Substitutions in a minibinder directed at a Sphingobium PepSY domain-containing protein

The target was a PepSY domain-containing protein from Sphingobium, or possibly one domain of it: MRFGMFMMTAAVCAATSVSSAALAVSDPLSFEKLERGYQWTGDTDSAKAALTQAIPPGTSFWTALDILKAAGAQCVGDIHDPSLAHCTYSERITINDYHPADAVWEVCIRLQDGSATSLVLDREVDER

The starting design was a minibinder of 69 residues: QQHQSQQQKQRQLREQLRRILRQLRELFKALRARAAAERGPAAGLTASEMRQMREFAQSIIAQIIAEHQ

Predicted complex (target, then binder):
Amino acid sequence: MRFGMFMMTAAVCAATSVSSAALAVSDPLSFEKLERGYQWTGDTDSAKAALTQAIPPGTSFWTALDILKAAGAQCVGDIHDPSLAHCTYSERITINDYHPADAVWEVCIRLQDGSATSLVLDREVDER
Amino acid sequence: QQHQSQQQKQRQLREQLRRILRQLRELFKALRARAAAERGPAAGLTASEMRQMREFAQSIIAQIIAEHQ
Repeated sequence: MRFGMFMMTAAVCAATSVSSAALAVSDPLSFEKLERGYQWTGDTDSAKAALTQAIPPGTSFWTALDILKAAGAQCVGDIHDPSLAHCTYSERITINDYHPADAVWEVCIRLQDGSATSLVLDREVDER
Repeated sequence: QQHQSQQQKQRQLREQLRRILRQLRELFKALRARAAAERGPAAGLTASEMRQMREFAQSIIAQIIAEHQ
């Protein structure tokens, strides 16, 4: 019982999968875009969701660092606990159209058994 | 009296570096074990992973040295 149409259908499904993959990989994580999103919403909820989507639980530690570096952060190990990493992104902003400041995003990553087991995202403003 | 304070700082630096290097060794052992579980027992770390391990360790060591200067 051989159906050559199923093989051609599988090829069409592969083309559809490419389209779905392109939609699934729309924008890589970018701290610059997270800051634009914060300017719209005034909170970090969507940024936390984007971080979790980009770095789901169980992601390898190095893959997590690569993703955060590609997103624009600089990453260093913690001086007291090498199971922690600190990834920081900073950009200049203006508060109330007048006051210069820096928006600072930080992700603290804990390594357990080779995996990123917790990621804590924080945003602060450093006024000049 | 001055040289004793400098000897104390050098002793503290060596002790902190020993602690950190031991902890880094355990961290890298865990990363190698994960790679073997994911990619098979014959798999080693990729060149990118080894570079990242080196850079990560160097960032910690450089910070420790700067703290003691």

The site combined a target helix bearing Phe61, Trp62, Leu65, Asp66 and Lys69 with strand residues that included Val76, Gly77, Leu84, Ala85, Leu111 and Ser115. Target loops contributed Gly58 to Ser60, Asp78 to Ser83, Asp113 and Gly114. The binder met this surface with two helices. Helix 1 ran from the target's Pro82 past Leu111 towards Gly114, while helix 2 ran from the target's Trp62 across Val76 and Gly77 to Ile79.

All structures were computed rather than measured, and every effect on binding was a judgement drawn from how favorably the modelled interface was rated. Each design was made from, and compared with, the best one so far, here called the template.

1. Alanine in place of Leu31, on helix 1, raised predicted affinity. The leucine had lain against the target's Phe61, Trp62 and Gly114, whereas alanine touched only Trp62. Elsewhere, the binder's Leu27 reached target Pro82, and its Ser48 and Gln52 made new contacts with target Asp66. The smaller side chain may have let the helices settle more comfortably onto the site. This design became the template.

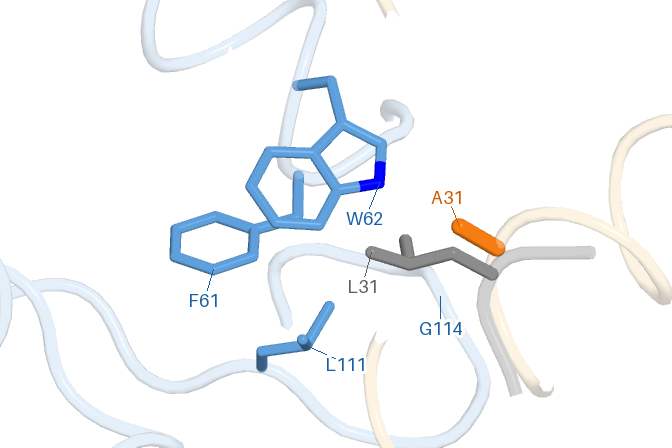
Alanine (new side chain, orange) in place of binder Leu31 (old side chain, gray), with target Phe61, Trp62, Leu111 and Gly114 in blue. The close-ups each come from a single predicted structure, whose polar contacts are dashed; the description keeps to bonds found in a majority of the models.

2. With methionine in place of Ala31, predicted affinity fell. Methionine extended beyond the target's Trp62 to Phe61 and Leu111, but the binder's Gln52 no longer rested against target Asp66 and Lys69. Extra hydrophobic contact at this position apparently came at the expense of fit along the other helix, and alanine was retained.

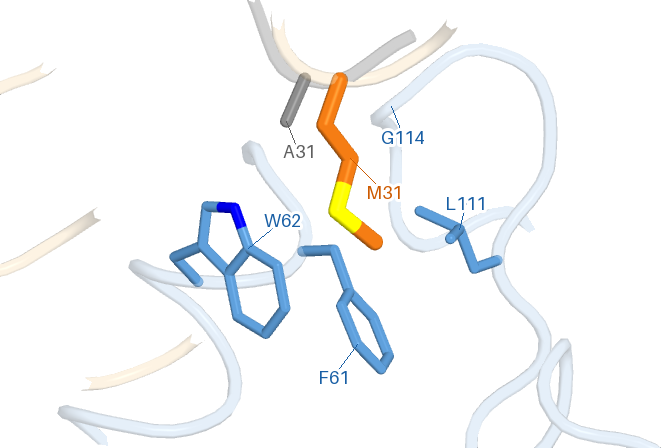
Methionine in place of binder Ala31, with target Phe61, Trp62, Leu111 and Gly114.

3. This design put phenylalanine in place of Gln16 and leucine in place of Arg34 on helix 1, with tyrosine in place of Gln52 and leucine in place of Ser59 on helix 2. Predicted affinity fell sharply, and the binder could not be placed reliably. Gln16 had only grazed the target, but Arg34 had formed hydrogen bonds with target Gly58 and Ser115, Gln52 with target Asp66 and Lys69, and Ser59 with target Gly77. Disrupting these polar links was a plausible cause, although no single substitution could be blamed.

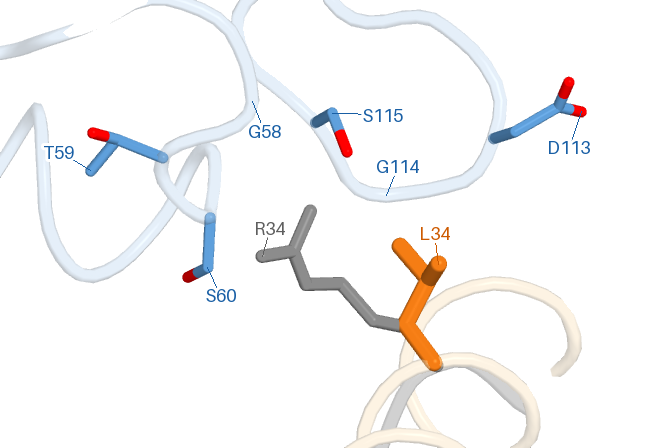
Leucine in place of binder Arg34, laid onto the template's pose, with target Gly58, Ser60, Gly114 and Ser115.

4. Glycine in place of Leu24, on helix 1, brought a large fall in predicted affinity. The leucine had rested on the ring of the target's Pro82, and without it no dependable binding arrangement emerged. Glycine offers no side chain for such packing and also tends to destabilize helices, so either effect may have contributed.

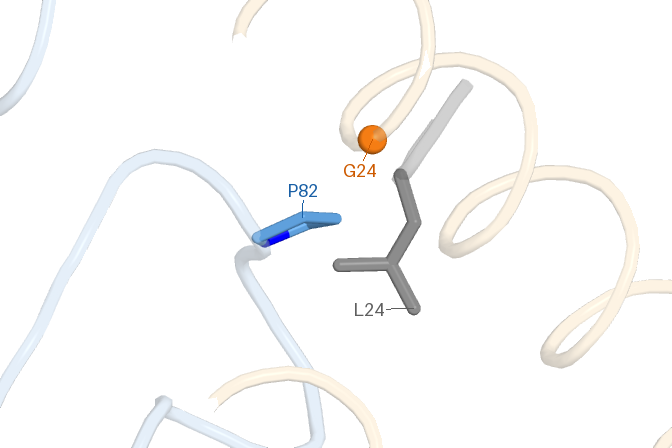
Glycine in place of binder Leu24, with target Pro82.

5. Isoleucine in place of Ala31 lowered predicted affinity. Like alanine, it touched only the target's Trp62, but the binder lost hydrogen bonds from Ser48 to target Asp66 and from Gln52 to target Lys69. The branched side chain seemed to add bulk without finding any new partner.

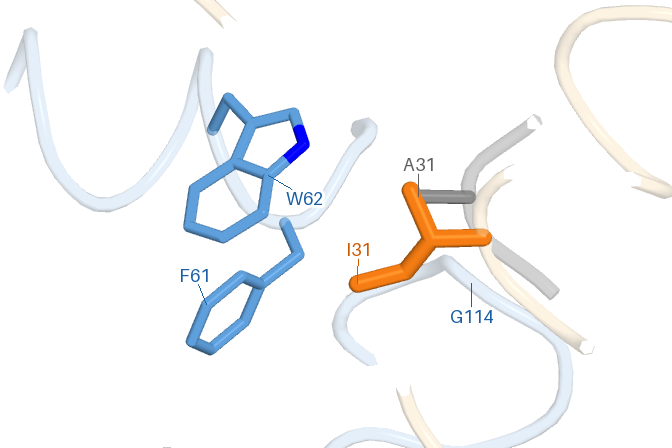
Isoleucine in place of binder Ala31, with target Phe61, Trp62 and Gly114.

6. Serine in place of Arg19, on helix 1, left predicted affinity essentially unchanged. Arginine had merely brushed the target's His80, and serine made no persistent contact, as might be expected at the edge of an interface. The binder's Phe56 gained contact with target Leu111, while its Leu27 drew away from target Pro82 and Leu111 and its Ser48 lost the bond to target Asp66. The substitution was not carried forward.

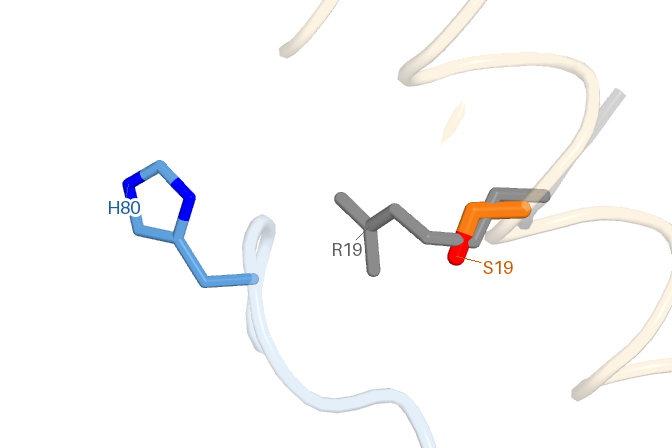
Serine in place of binder Arg19, with target His80.

7. When phenylalanine stood in place of Ala31, predicted affinity fell. The ring reached the target's Phe61, Leu111 and Gly114 as well as Trp62, and binder Gln16 gained a hydrogen bond to the backbone of target Ile79. However, the binder's Ser48 and Gln52 lost their bonds to target Asp66 and Lys69, respectively. Leucine, methionine, isoleucine and phenylalanine had now all fared worse than alanine, suggesting that small size mattered more here than breadth of contact.

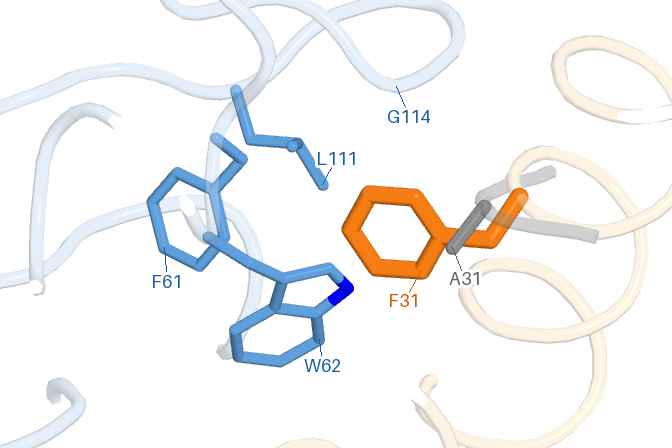
Phenylalanine in place of binder Ala31, with target Phe61, Trp62, Leu111 and Gly114.

8. Phenylalanine in place of Ser59, on helix 2, sent predicted affinity steeply down and left the binder's position uncertain. Serine had sat against the target's Val76 and formed a hydrogen bond with the backbone of Gly77. Phenylalanine's side chain could not make that bond and was probably too large for so close an approach to the strand. The result was consistent with design 3, which had included leucine here.

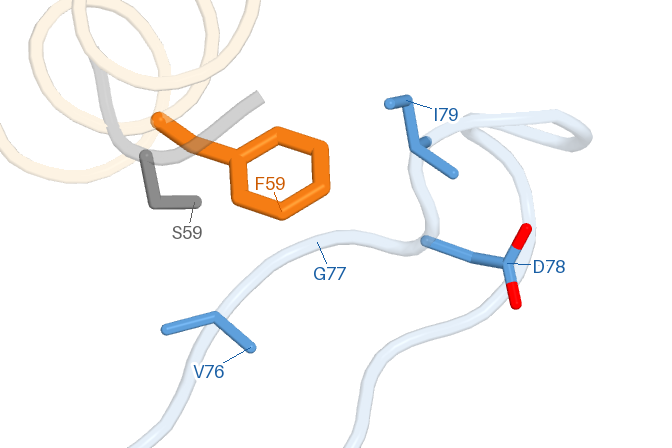
Phenylalanine in place of binder Ser59, laid onto the template's pose, with target Val76, Gly77, Asp78 and Ile79.

9. With phenylalanine in place of Leu27, on helix 1, predicted affinity fell far below the template's. Leucine had fitted among the target's Pro82, Ser83 and Leu111. The larger, rigid ring may have overfilled that space, but the modelled complex was too uncertain to show its contacts.

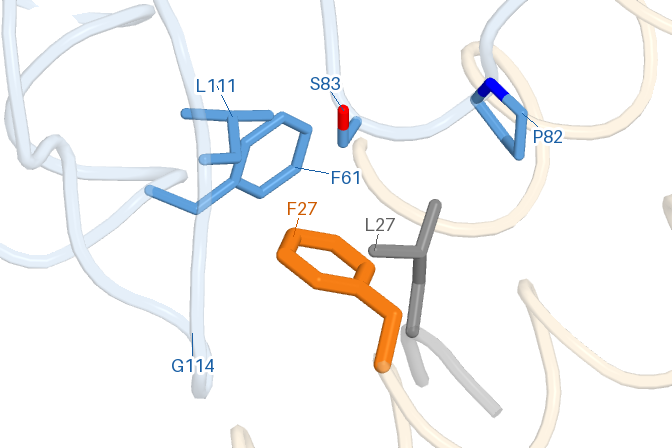
Phenylalanine in place of binder Leu27, with target Phe61, Pro82, Ser83, Leu111 and Gly114.

10. Tyrosine in place of Met53, on helix 2, reduced predicted affinity. Both side chains lay against the target's Trp62, and nothing was gained or lost elsewhere, so the contacts did not explain the fall. Methionine stayed in the template.

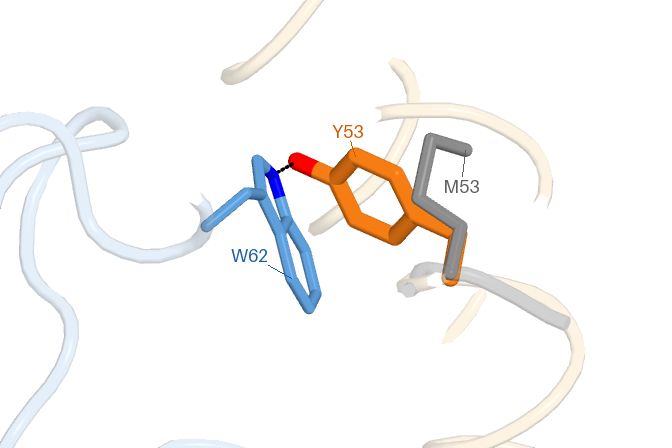
Tyrosine in place of binder Met53, with target Trp62.

11. Leucine in place of Phe56, on helix 2, led to a fall in predicted affinity. Phenylalanine had occupied the middle of the site, touching the target's Phe61, Trp62, Gly77, Pro82 and Ala85. Leucine kept only Phe61 of these and turned to target Leu65 and Val76. Hydrophobicity alone seemed insufficient, perhaps because a flat ring spanned this space better.

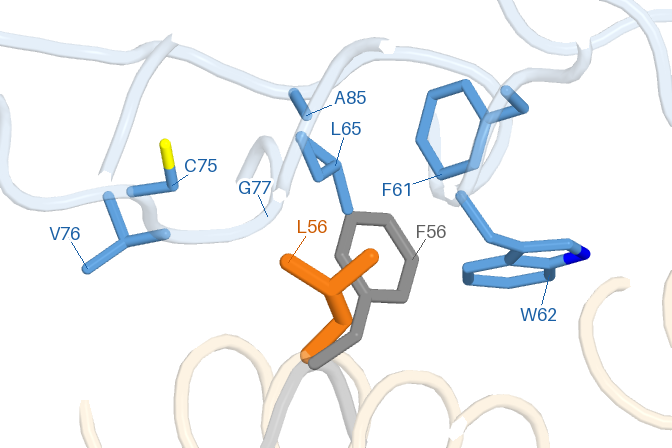
Leucine in place of binder Phe56, with target Phe61, Trp62, Leu65, Val76, Gly77 and Ala85.

12. With histidine in place of Gln16, on helix 1, predicted affinity rose. Glutamine had made only glancing contact with the target's Ile79 and His80, whereas histidine formed a hydrogen bond with the Ile79 backbone. The binder's Ile20 also came to rest on target His80. A firmer hold on this loop appeared to outweigh the contacts that binder Ser48 and Gln52 lost at target Asp66 and Lys69. His16 joined Ala31 in the template.

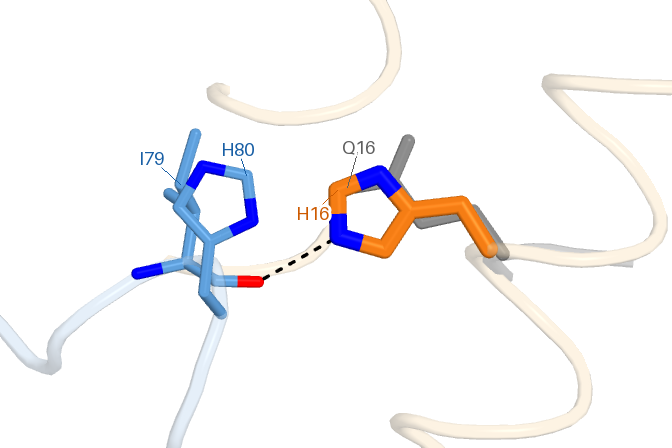
Histidine in place of binder Gln16, with target Ile79 and His80.

13. Tyrosine in place of Phe56 produced a rise in predicted affinity. In the current template, phenylalanine had touched the target's Phe61 and Gly77. Tyrosine kept these, added target Trp62, Leu65, Pro82 and Ala85, and formed hydrogen bonds with the backbone of target Pro82 and Leu84. Its hydroxyl probably satisfied polar backbone groups within an otherwise hydrophobic pocket, helping to seat the ring. This design became the template.

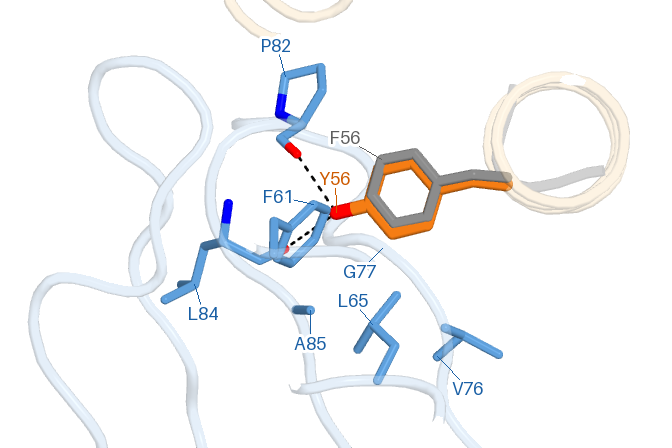
Tyrosine in place of binder Phe56, with target Phe61, Leu65, Gly77, Pro82, Leu84 and Ala85.

14. This design combined leucine in place of Gln23 and lysine in place of Arg34 on helix 1 with glutamate in place of Met50 and tryptophan in place of Tyr56 on helix 2. Predicted affinity fell. Tryptophan still packed in the pocket but lacked tyrosine's bonds to target Pro82 and Leu84. Lysine kept the bond to target Ser115 while losing Gly58, Ser60 and Gly114. Binder position 23 still touched target Pro82, though Leu27 no longer did, and position 50 had no lasting contact before or after. The missing hydrogen bonds offered a likely explanation, but the effects could not be separated.

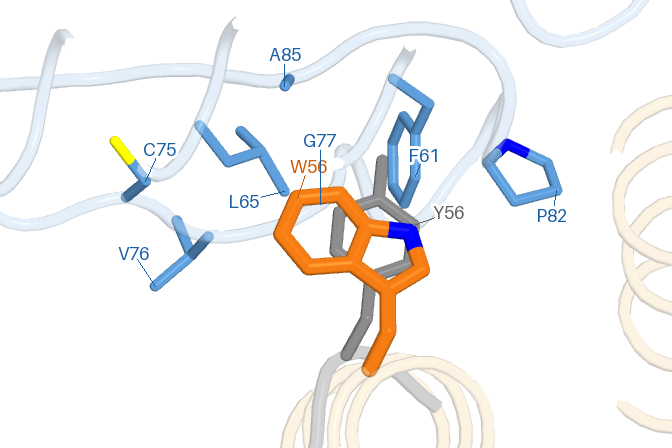
Tryptophan in place of binder Tyr56, with target Phe61, Leu65, Val76, Gly77, Pro82 and Ala85.

15. Glutamate in place of Arg34 lowered predicted affinity. Arginine had bonded to the target's Gly58 backbone and Ser115 while lying along Ser60 and Gly114. Glutamate scarcely reached target Asp113 and Gly114, and binder Ala30 lost its contact with Asp113. The shorter, acidic side chain could not replace arginine as a hydrogen bond donor, and it may also have been repelled by that aspartate.

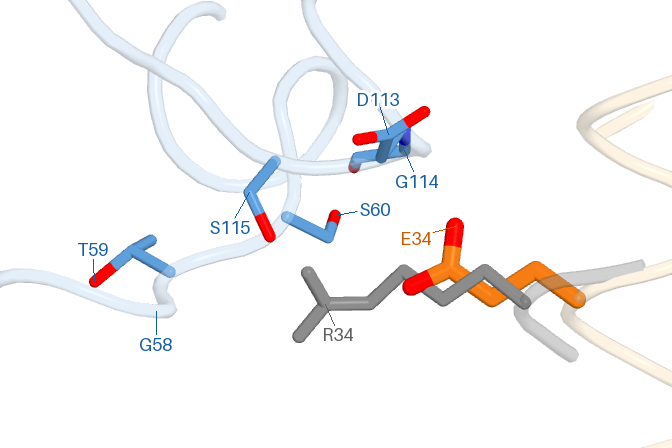
Glutamate in place of binder Arg34, with target Gly58, Ser60, Asp113, Gly114 and Ser115.

16. Proline in place of Leu27 caused a steep fall in predicted affinity. Proline retained contact with the target's Leu111 but not with Pro82 or Ser83. Contacts shifted on both helices, with binder His16, for example, gaining packing against target Ile79 as binder Gln63 lost it. Because proline lacks the backbone hydrogen that a regular helix needs, distortion of helix 1 was a likely cause.

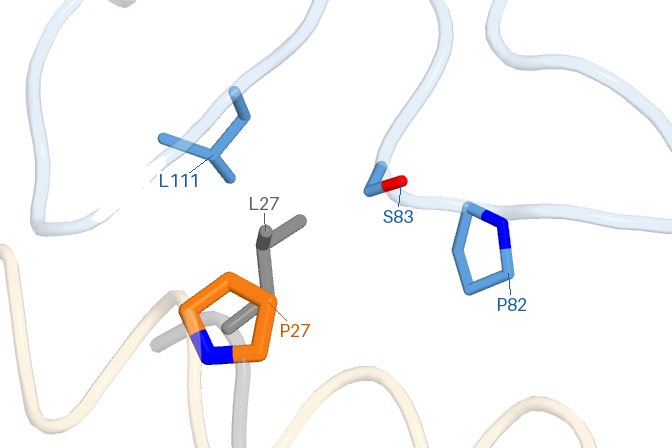
Proline in place of binder Leu27, with target Pro82, Ser83 and Leu111.

17. Valine in place of Leu27 and glycine in place of Ala30 on helix 1 came together with glutamine in place of Glu49 and lysine in place of Glu67 on helix 2. Predicted affinity rose. Valine kept the target's Pro82 and Ser83 but gave up Leu111, and glycine only skimmed target Asp113, where alanine had packed. Glutamine remained on target Trp62, while lysine lay against target Ile79, which glutamate had hardly reached. Target Trp62 gained binder Leu45 as a partner and lost binder Phe28 and Tyr56, and binder His16 and Ser59 added packing against target Ile79 and Val76, respectively. Less bulk on helix 1, or less negative charge facing an aspartate-bearing site, may have helped, but no substitution was isolated. All four were kept.

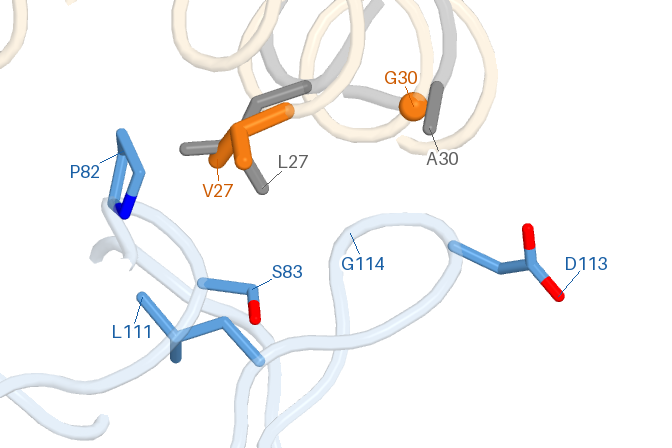
Valine in place of binder Leu27 and glycine in place of binder Ala30, with target Pro82, Ser83, Leu111, Asp113 and Gly114.

Design 17 was the best overall, with a confidently modelled interface and a predicted affinity far above that of the starting design. It had acquired His16, Val27, Gly30, Ala31, Gln49, Tyr56 and Lys67, giving the sequence: QQHQSQQQKQRQLREHLRRILRQLREVFKGARARAAAERGPAAGLTASQMRQMREYAQSIIAQIIAKHQ

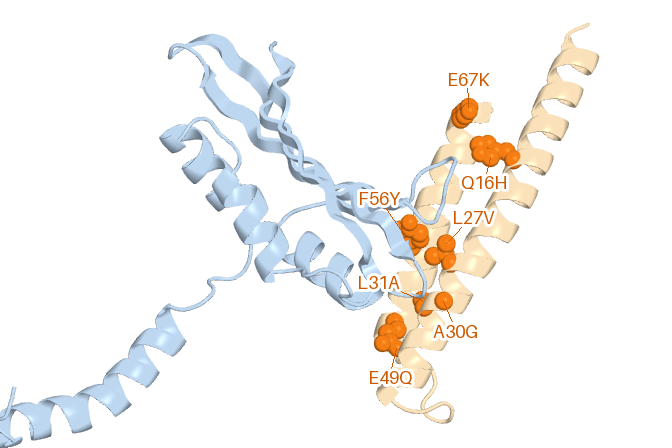
The whole final complex, with the target in pale blue, the binder in pale orange and the side chains that differ from the start as orange spheres.

Taken together, the predictions favored a binder that paired well-fitted hydrophobic packing with hydrogen bonds to the target's backbone. At the center they favored tyrosine at binder position 56, with its ring against target Phe61 and bonds to target Pro82 and Leu84. Around it they favored histidine at 16 for target Ile79, arginine at 34 for target Gly58 and Ser115, and a small, polar serine at 59 for target Gly77. The preferred nonpolar side chains were leucine at 24 and leucine or valine at 27 against target Pro82, with alanine at 31 and methionine at 53 against target Trp62. Val27, Gly30, Gln49 and Lys67 were supported only as a group.

The predictions disfavored side chains larger than alanine at binder position 31, the aromatic rings tried at 27, 53 and 59, leucine at 56, glutamate at 34, glycine at 24 and proline at 27. Touching more of the target did not by itself raise predicted affinity, which appeared to depend on each side chain suiting the space and the polar groups that it faced.